Interviewer: The target is an XRE family transcriptional regulator from Sphingobacterium: MNEKHDKKTDINLKKLEDALKNIKARFQSNEIKHMKEIATPSFYVNGLYKAMSMGYNTFITRFEHPEELTLKDILKLADISNTDADLIFKIAIENAKKEHEKYDISHLTEK

The starting nanobody, numbered sequentially along its chain, is: DVQLQASGGGSVQAGGSLRLSCVASQNLPSDTHLGWYRQVPGSQRERVALIVDGIALYAGSVEGRFTISRDNAKNSIYLQMNNLKPEDSAVYYCRASYDGVYWGQGTQVTVSS

Folding the sequences together gives this model.
Amino acid sequence: MNEKHDKKTDINLKKLEDALKNIKARFQSNEIKHMKEIATPSFYVNGLYKAMSMGYNTFITRFEHPEELTLKDILKLADISNTDADLIFKIAIENAKKEHEKYDISHLTEK
Amino acid sequence: DVQLQASGGGSVQAGGSLRLSCVASQNLPSDTHLGWYRQVPGSQRERVALIVDGIALYAGSVEGRFTISRDNAKNSIYLQMNNLKPEDSAVYYCRASYDGVYWGQGTQVTVSS
């Protein structure tokens, strides 16, 4: 039984595959420093958020604020990009830690 | 646990076609990552095709020749392989990523020149 690929017809699959290969290569070479770099025009955002099974706004928000990414979101990115999930988790955790440090109120309690 | 049962491998001449099937023991959500991977001796298992939420992704070496599809009513995914080449010879595995990663047993595909 053949299924219609309605989401496929809305996506340039070649551009999506090229973007995912680039994402893999950049994580492997440690060139990605923040998850927000994935949600930029440098990568095929329109195809990518659909491949992540997310809405556009959710995709942008979670990648700009990686502390909001679920573990499942990261595993999905690892799967579609064929990337070692540990490489992606490393960056997302580093981003989340730095964002958490900005909300450190120890300076308020020391006064 | 999800069990996956793959079938459809065999021997064909170059230019021929095969259709691989993989049946899951239960229905899976539409955002489950379902795919076909292949492995030749001496190499790591490589992704051939992935389908998730209606979006199909392919390795560049098979694009235009292979088609992955999903039949939710039959809990099955398929890999239609057309215009087969000797370099497509490998053991093919289906994979589901749901609440864990599950692999089917391999099915051998051999393409003679």
């Amino acid at each position: 039984m053949n299924e219609k690929h309605d989401k496929k017809t809305d996506i340039n699959l070649k551009k999506l595959e090229d973007a995912l290969k680039n994402i893999k290569a950049r994580f492997q070479s440690n060139e990605i420093k923040h998850m927000k770099e994935i949600a930029t025009p440098s990568f095929y955002v329109n195809g990518l958020y659909k491949a992540m099974s997310m809405g556009y706004n959710t995709f942008i928000t979670r990648f700009e604020h990686p502390e909001e990414l679920t573990l499942k979101d990261i595993l999905k990115l690892a799967d579609i990009s064929n990337t070692d999930a540990d490489l992606i988790f490393k960056i997302a955790i580093e981003n989340a830690k730095k964002e958490h440090e900005k909300y450190d109120i120890s300076h308020l309690t020391e006064k | 646990d999800v069990q996956l049962q793959a079938s459809g491998g065999g021997s064909v001449q170059a230019g021929g076609s095969l259709r691989l099937s993989c049946v899951a023991s239960q229905n899976l959500p539409s955002d489950t990552h379902l795919g076909w991977y292949r492995q030749v001796p001496g190499s790591q298992r490589e992704r051939v095709a992935l389908i998730v939420d209606g979006i199909a992704l392919y390795a560049g070496s098979v694009e235009g020749r292979f088609t992955i599809s999903r039949d939710n009513a039959k809990n099955s995914i398929y890999l239609q392989m057309n215009n087969l080449k000797p370099e497509d010879s490998a053991v093919y595995y289906c994979r589901a990523s749901y609440d864990g990663v599950y692999w089917g047993q391999g099915t051998q595909v051999t393409v003679s020149s």

Designer: All structures and outcomes here are computed predictions, untested by experiment.

Interviewer: What does R95N, in the binder's CDR3, do?

Designer: It brings a large predicted loss. Arg95 forms a salt bridge with target Asp79, and with Asn95 the binder has no reliable placement. A short, neutral amide probably cannot replace that long, charged side chain. The starting design remains the reference.

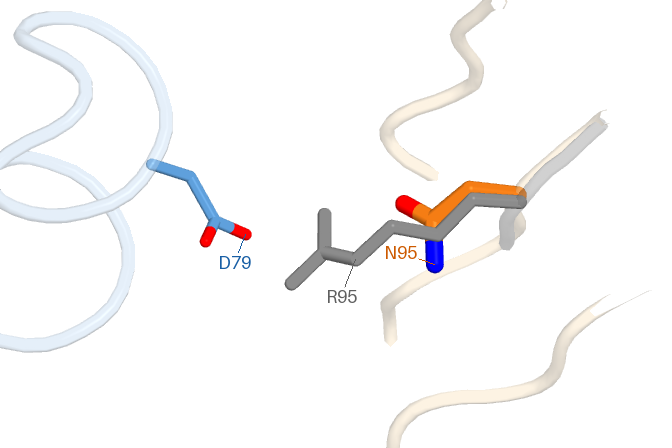
R95N near target Asp79, overlaid on the earlier pose, with the old side chain gray, the new one orange and target residues blue. The close-ups each come from a single predicted structure, whose polar contacts are dashed; the discussion ignores those that don't recur across predictions.

Interviewer: And I51P, in CDR2?

Designer: Predicted binding is greatly reduced. Ile51 has no lasting contact with the target, yet proline leaves the complex uncertain. It may distort the backbone that positions neighboring residues.

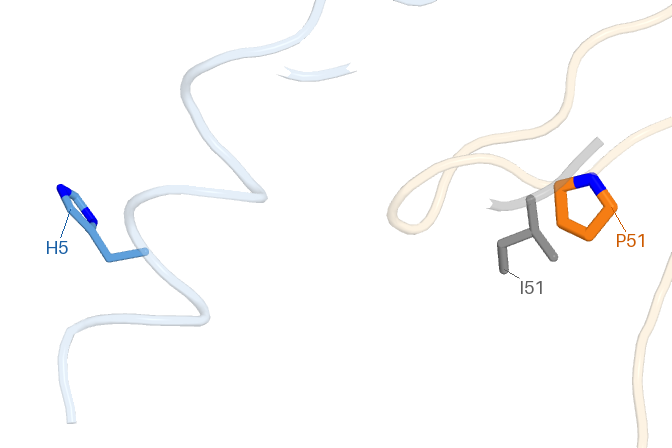
I51P, shown with target His5.

Interviewer: How does Y58G, also in CDR2, fare?

Designer: It is a better predicted binder and becomes the reference. Tyr58 only grazes target Glu17, as does Gly58, so the contacts don't explain the gain.

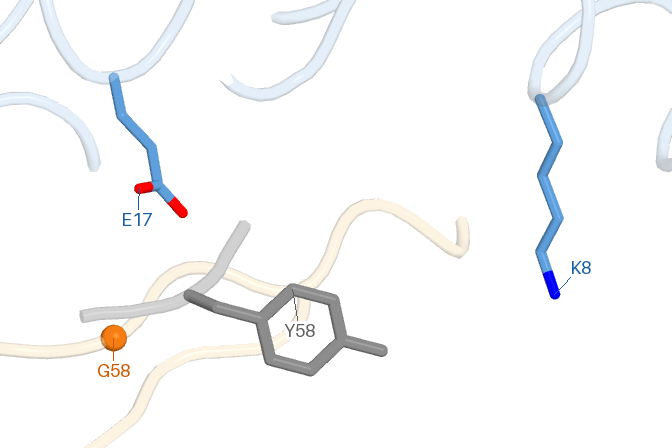
Y58G, shown with target Lys8 and Glu17.

Interviewer: What about L50P in CDR2 together with R95Y?

Designer: The pair gives a large predicted loss. Leu50 rests against target Ile80 and Arg95 pairs with target Asp79, whereas the variant finds no convincing pose. This round cannot separate the two changes.

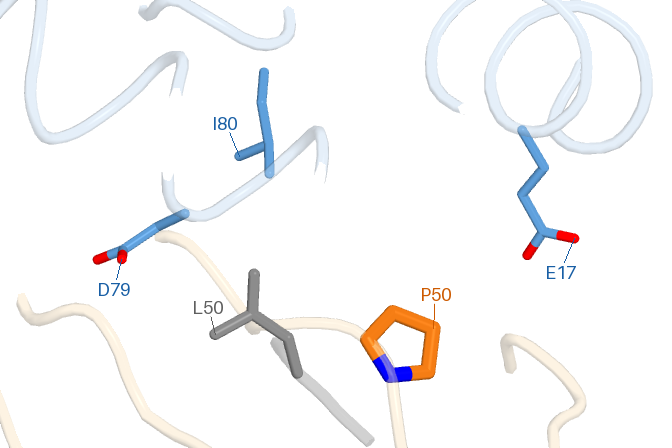
L50P overlaid on the earlier pose, with target Glu17, Asp79 and Ile80.

Interviewer: What happens with I55F, in CDR2?

Designer: Predicted binding is reduced. Ile55 sits against target Ile11 and Ala51. Phe55 keeps both and adds target Leu13 and Asp6, including a backbone hydrogen bond to Asp6. But the pose shifts: binder Tyr98 gains a backbone hydrogen bond to target Lys72, while binder Asp53 loses its salt bridge with target Lys76. The ring may be too bulky for the original arrangement.

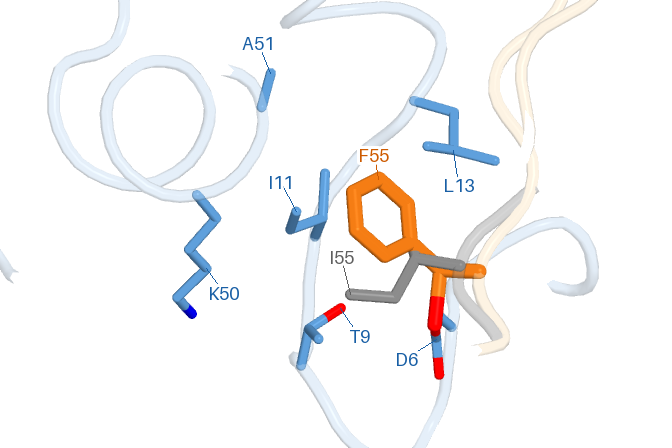
I55F with the old binder overlaid on the new pose, near target Asp6, Ile11, Leu13 and Ala51.

Interviewer: Back at binder position 58, what does G58P do?

Designer: It makes a far poorer predicted binder. Gly58 merely brushes target Glu17, but with proline no dependable pose emerges. Proline's restricted backbone may not suit this stretch of CDR2.

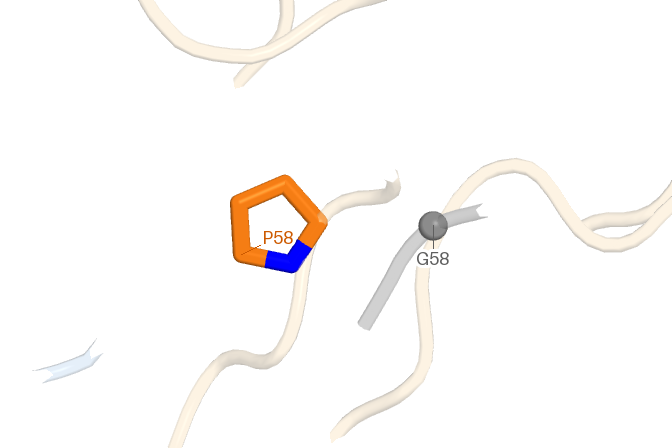
G58P, with no target residue close enough to be drawn.

Interviewer: And I55D?

Designer: That is a large predicted loss. Ile55's packing with target Ile11 and Ala51 gives way to an uncertain complex. Burying a carboxylate against those nonpolar side chains is probably costly.

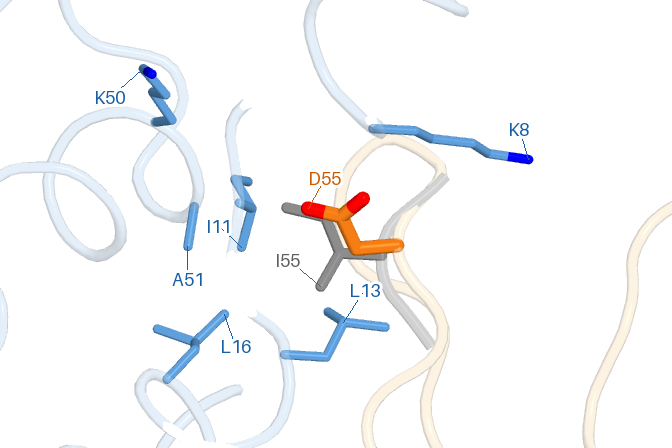
I55D overlaid on the earlier pose, near target Ile11, Leu13, Lys50 and Ala51.

Interviewer: What comes of D53N, in CDR2?

Designer: Predicted binding is improved, and the change joins Gly58 in the reference. Asp53 has a hydrogen bond to target Ser53 and a salt bridge with target Lys76. Asn53 keeps the former and trades the latter for a hydrogen bond to the backbone of target Lys50. Its amide can donate to a backbone carbonyl, which a carboxylate cannot, and that may explain the gain.

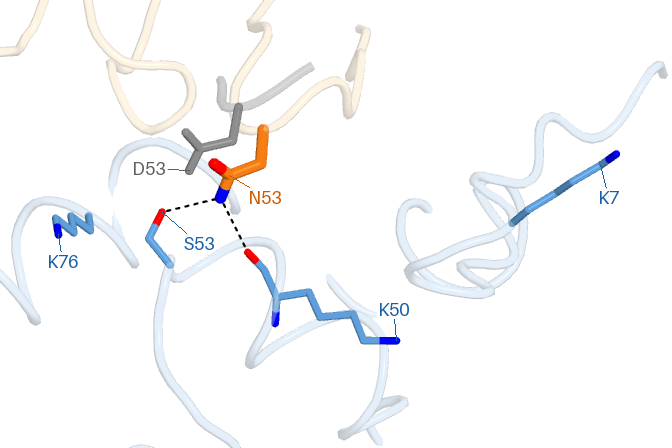
D53N, shown with target Lys7, Lys50, Ser53 and Lys76.

Interviewer: How about R95K?

Designer: It is a poorer predicted binder. The salt bridge with target Asp79 disappears, and Lys95 holds no consistent contact. Positive charge alone seems insufficient, so arginine's reach and forked guanidinium group probably matter.

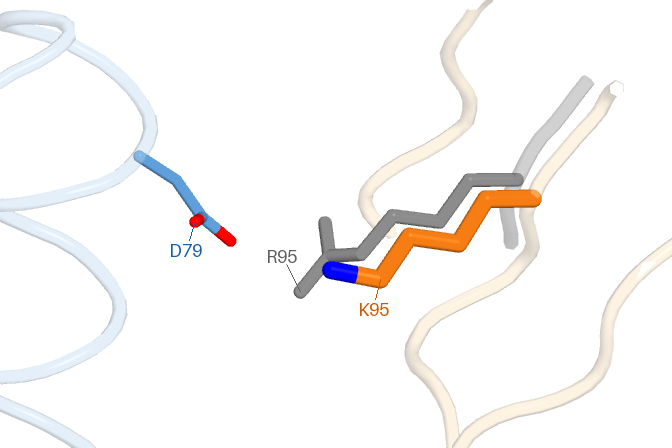
R95K, shown with target Asp79.

Interviewer: What does L57M do in CDR2?

Designer: Predicted binding is sharply reduced. Leu57 lies against target Leu16, Leu20 and Ile80. Met57 keeps the two leucines but exchanges Ile80 for Glu17, and binder Arg47, in the framework, stops packing against target Asn82. Branched leucine may fill this hydrophobic patch between helices better than flexible methionine.

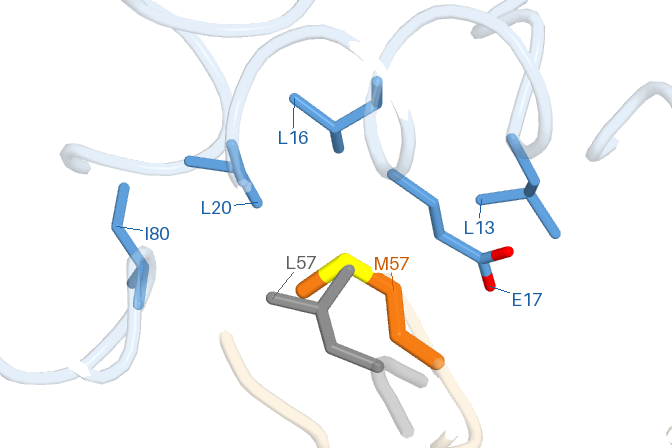
L57M, shown with target Leu13, Leu16, Glu17, Leu20 and Ile80.

Interviewer: And H33E, in CDR1?

Designer: The predicted loss is large. His33 leans on target Lys76 and Asp79 and hydrogen-bonds to Asp79, while the glutamate variant cannot be placed with confidence. Repulsion from Asp79 is a plausible cause.

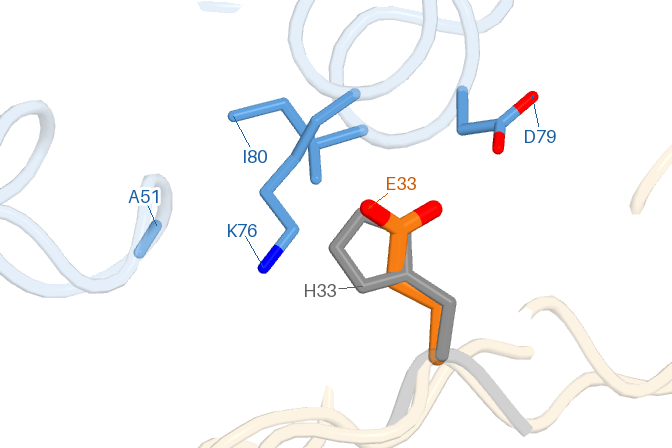
H33E, shown with target Ala51, Lys76, Asp79 and Ile80.

Interviewer: How does L50M compare with the reference?

Designer: It is a poorer predicted binder. Leu50 contacts target Asp79 and Ile80, but Met50 retains only Ile80. Leucine's shape seems to match this helix surface more closely.

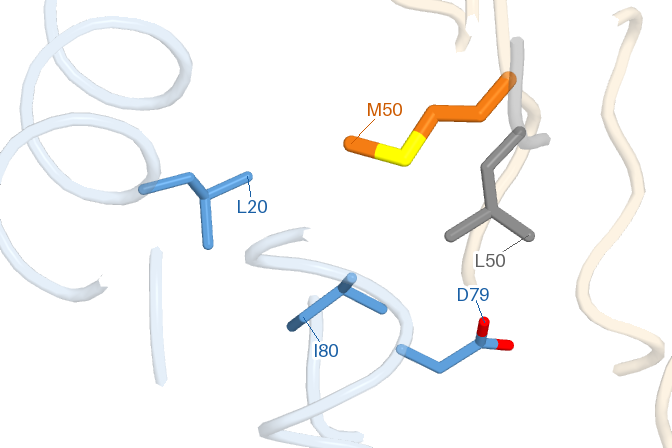
L50M, shown with target Leu20, Asp79 and Ile80.

Interviewer: What about G54D, in CDR2?

Designer: It gives a predicted gain and is carried forward. Gly54 has no regular partner, while Asp54 lightly touches Asp6 and Thr9 in a target loop. Binder Leu57 also loses contact with target Leu16. Those contacts hardly explain the gain, though the new negative charge may suit nearby target Lys8.

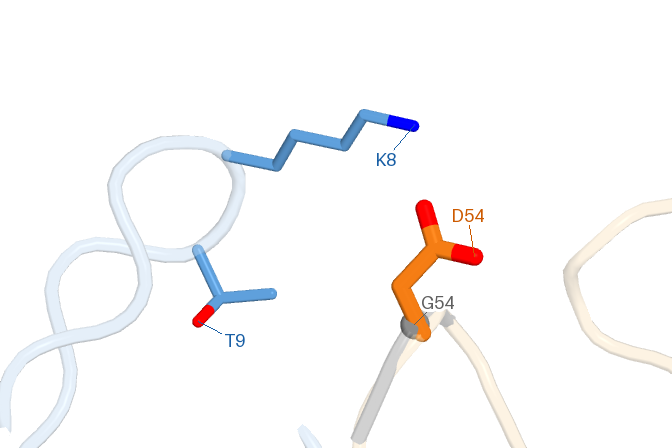
G54D, shown with target Lys8 and Thr9.

Interviewer: What happens when S97W and Y98A come together in CDR3?

Designer: Predicted binding is greatly improved, and both enter the reference. Ser97 has no persistent contact going into this round, whereas Trp97 spreads across target Lys72, Leu75, Lys76 and Asp79. Tyr98 only skims target Lys72, while Ala98 makes a backbone hydrogen bond to it. The broad indole plausibly covers the leucine and the lysines' hydrocarbon stems, and alanine may let the loop settle closer. Neither change appears alone, so the credit belongs to the pair.

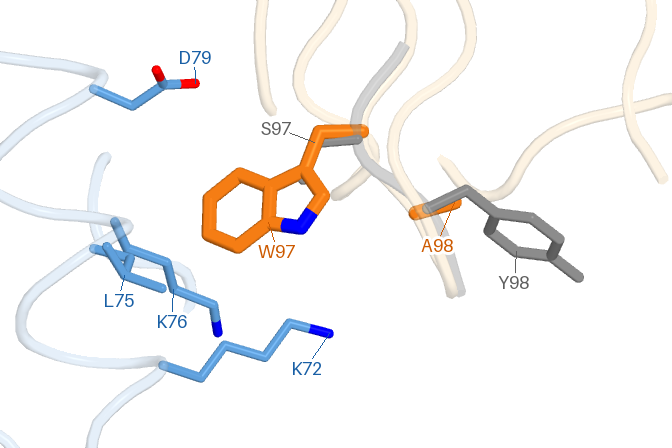
S97W and Y98A, shown with target Lys72, Leu75, Lys76 and Asp79.

Interviewer: On that reference, what does R95W do?

Designer: It causes a large predicted loss. Arginine's salt bridge with target Asp79 gives way to a glancing touch, and binder Ala98 loses its backbone hydrogen bond to target Lys72. Tryptophan offers no positive charge, and its bulk may displace the loop.

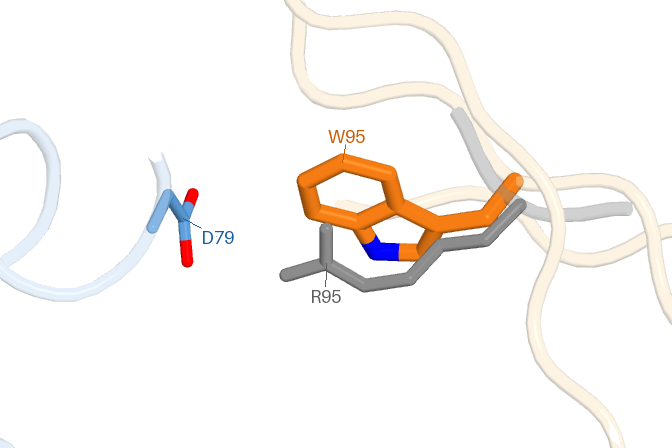
R95W, shown with target Asp79.

Interviewer: And I55P?

Designer: It is a much poorer predicted binder. Ile55 now nestles against target Ile11, Lys50 and Ala51, and with proline the pose becomes unreliable. Proline probably gives up that packing while constraining the loop.

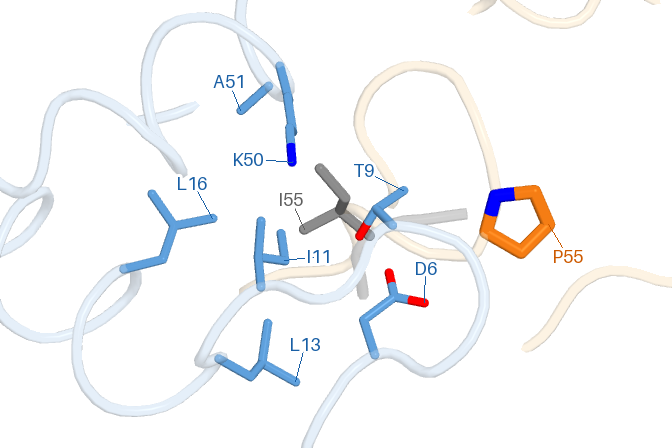
I55P overlaid on the earlier pose, near target Ile11, Leu13, Lys50 and Ala51.

Interviewer: How does N53Y fare?

Designer: Predicted binding is strongly reduced. Asn53 hydrogen-bonds to target Ser53 and the backbone of target Lys50, whereas Tyr53 just rests against that serine. The site appears to need a compact polar group.

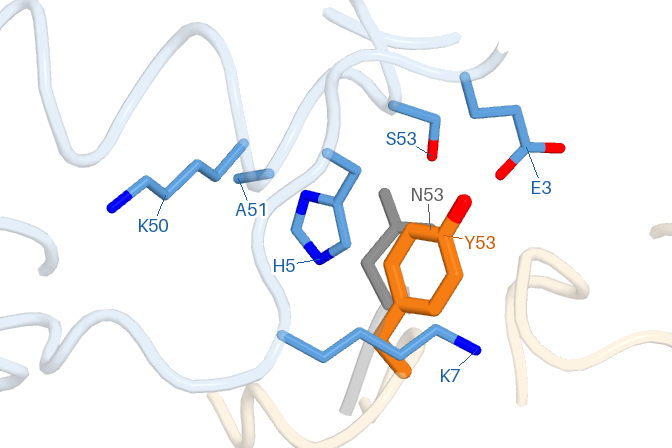
N53Y, shown with target Lys7, Lys50, Ala51 and Ser53.

Interviewer: What about H33R combined with R95N?

Designer: Together they bring a large predicted loss. His33 and Arg95 both engage target Asp79, with His33 also touching target Lys76, and the variant has no trustworthy pose. R95N alone is already damaging in the starting design. Arg33 evidently fails to compensate, but its own effect is unknown.

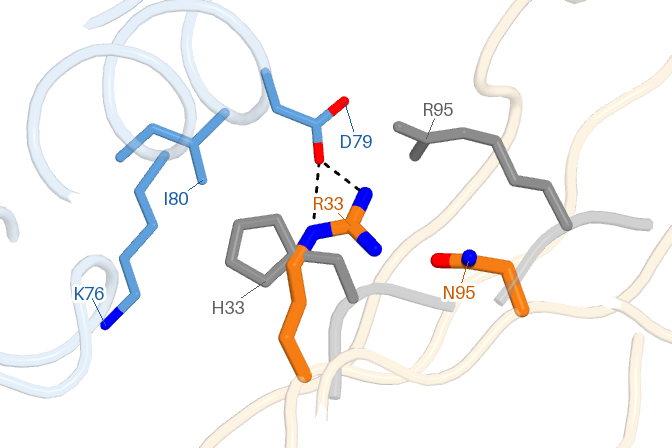
H33R and R95N, shown with target Lys76, Asp79 and Ile80.

Interviewer: Which design comes out best overall?

Designer: The one carrying D53N, G54D, Y58G, S97W and Y98A, a far better predicted binder than the start: DVQLQASGGGSVQAGGSLRLSCVASQNLPSDTHLGWYRQVPGSQRERVALIVNDIALGAGSVEGRFTISRDNAKNSIYLQMNNLKPEDSAVYYCRAWADGVYWGQGTQVTVSS

Its interface is modelled with confidence. In it, binder Asp54 forms a salt bridge with target Lys8, Gly58 makes a backbone hydrogen bond to target Glu17, and Leu57 again contacts target Leu16.

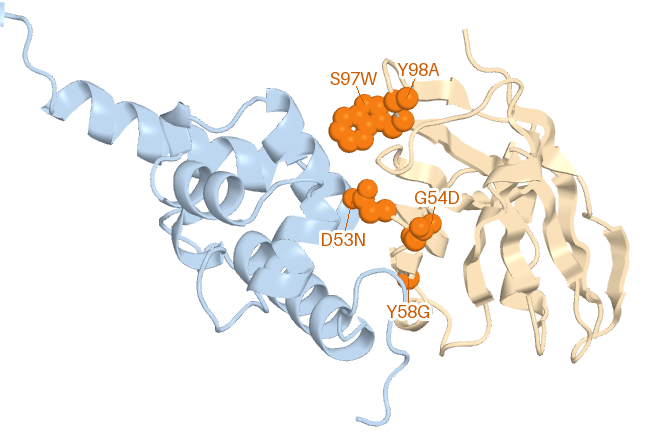
The whole final complex, with the target pale blue, the binder pale orange and side chains that differ from the start as orange spheres.

Interviewer: So what does this target want from a binder?

Designer: The predictions favor holding target Asp79 with a salt bridge from binder Arg95 and a hydrogen bond from His33. Binder Arg47, never varied, adds hydrogen bonds to the backbone of target Asp79 and Ile80. Along the same helix, the favored pairing is a broad aromatic at binder position 97 with a small alanine at 98.

They also favor branched aliphatic side chains in CDR2: Leu50 against target Ile80, Ile55 against target Ile11 and Ala51, and Leu57 against target Leu16, Leu20 and Ile80. Around these, the binder does best with a small amide at 53, an acid at 54 and glycine at 58.

They argue against replacing binder Arg95, even with lysine, and against proline at 51, 55 or 58, acids at 33 or 55, aromatic rings at 53 or 55, and methionine at 50 or 57.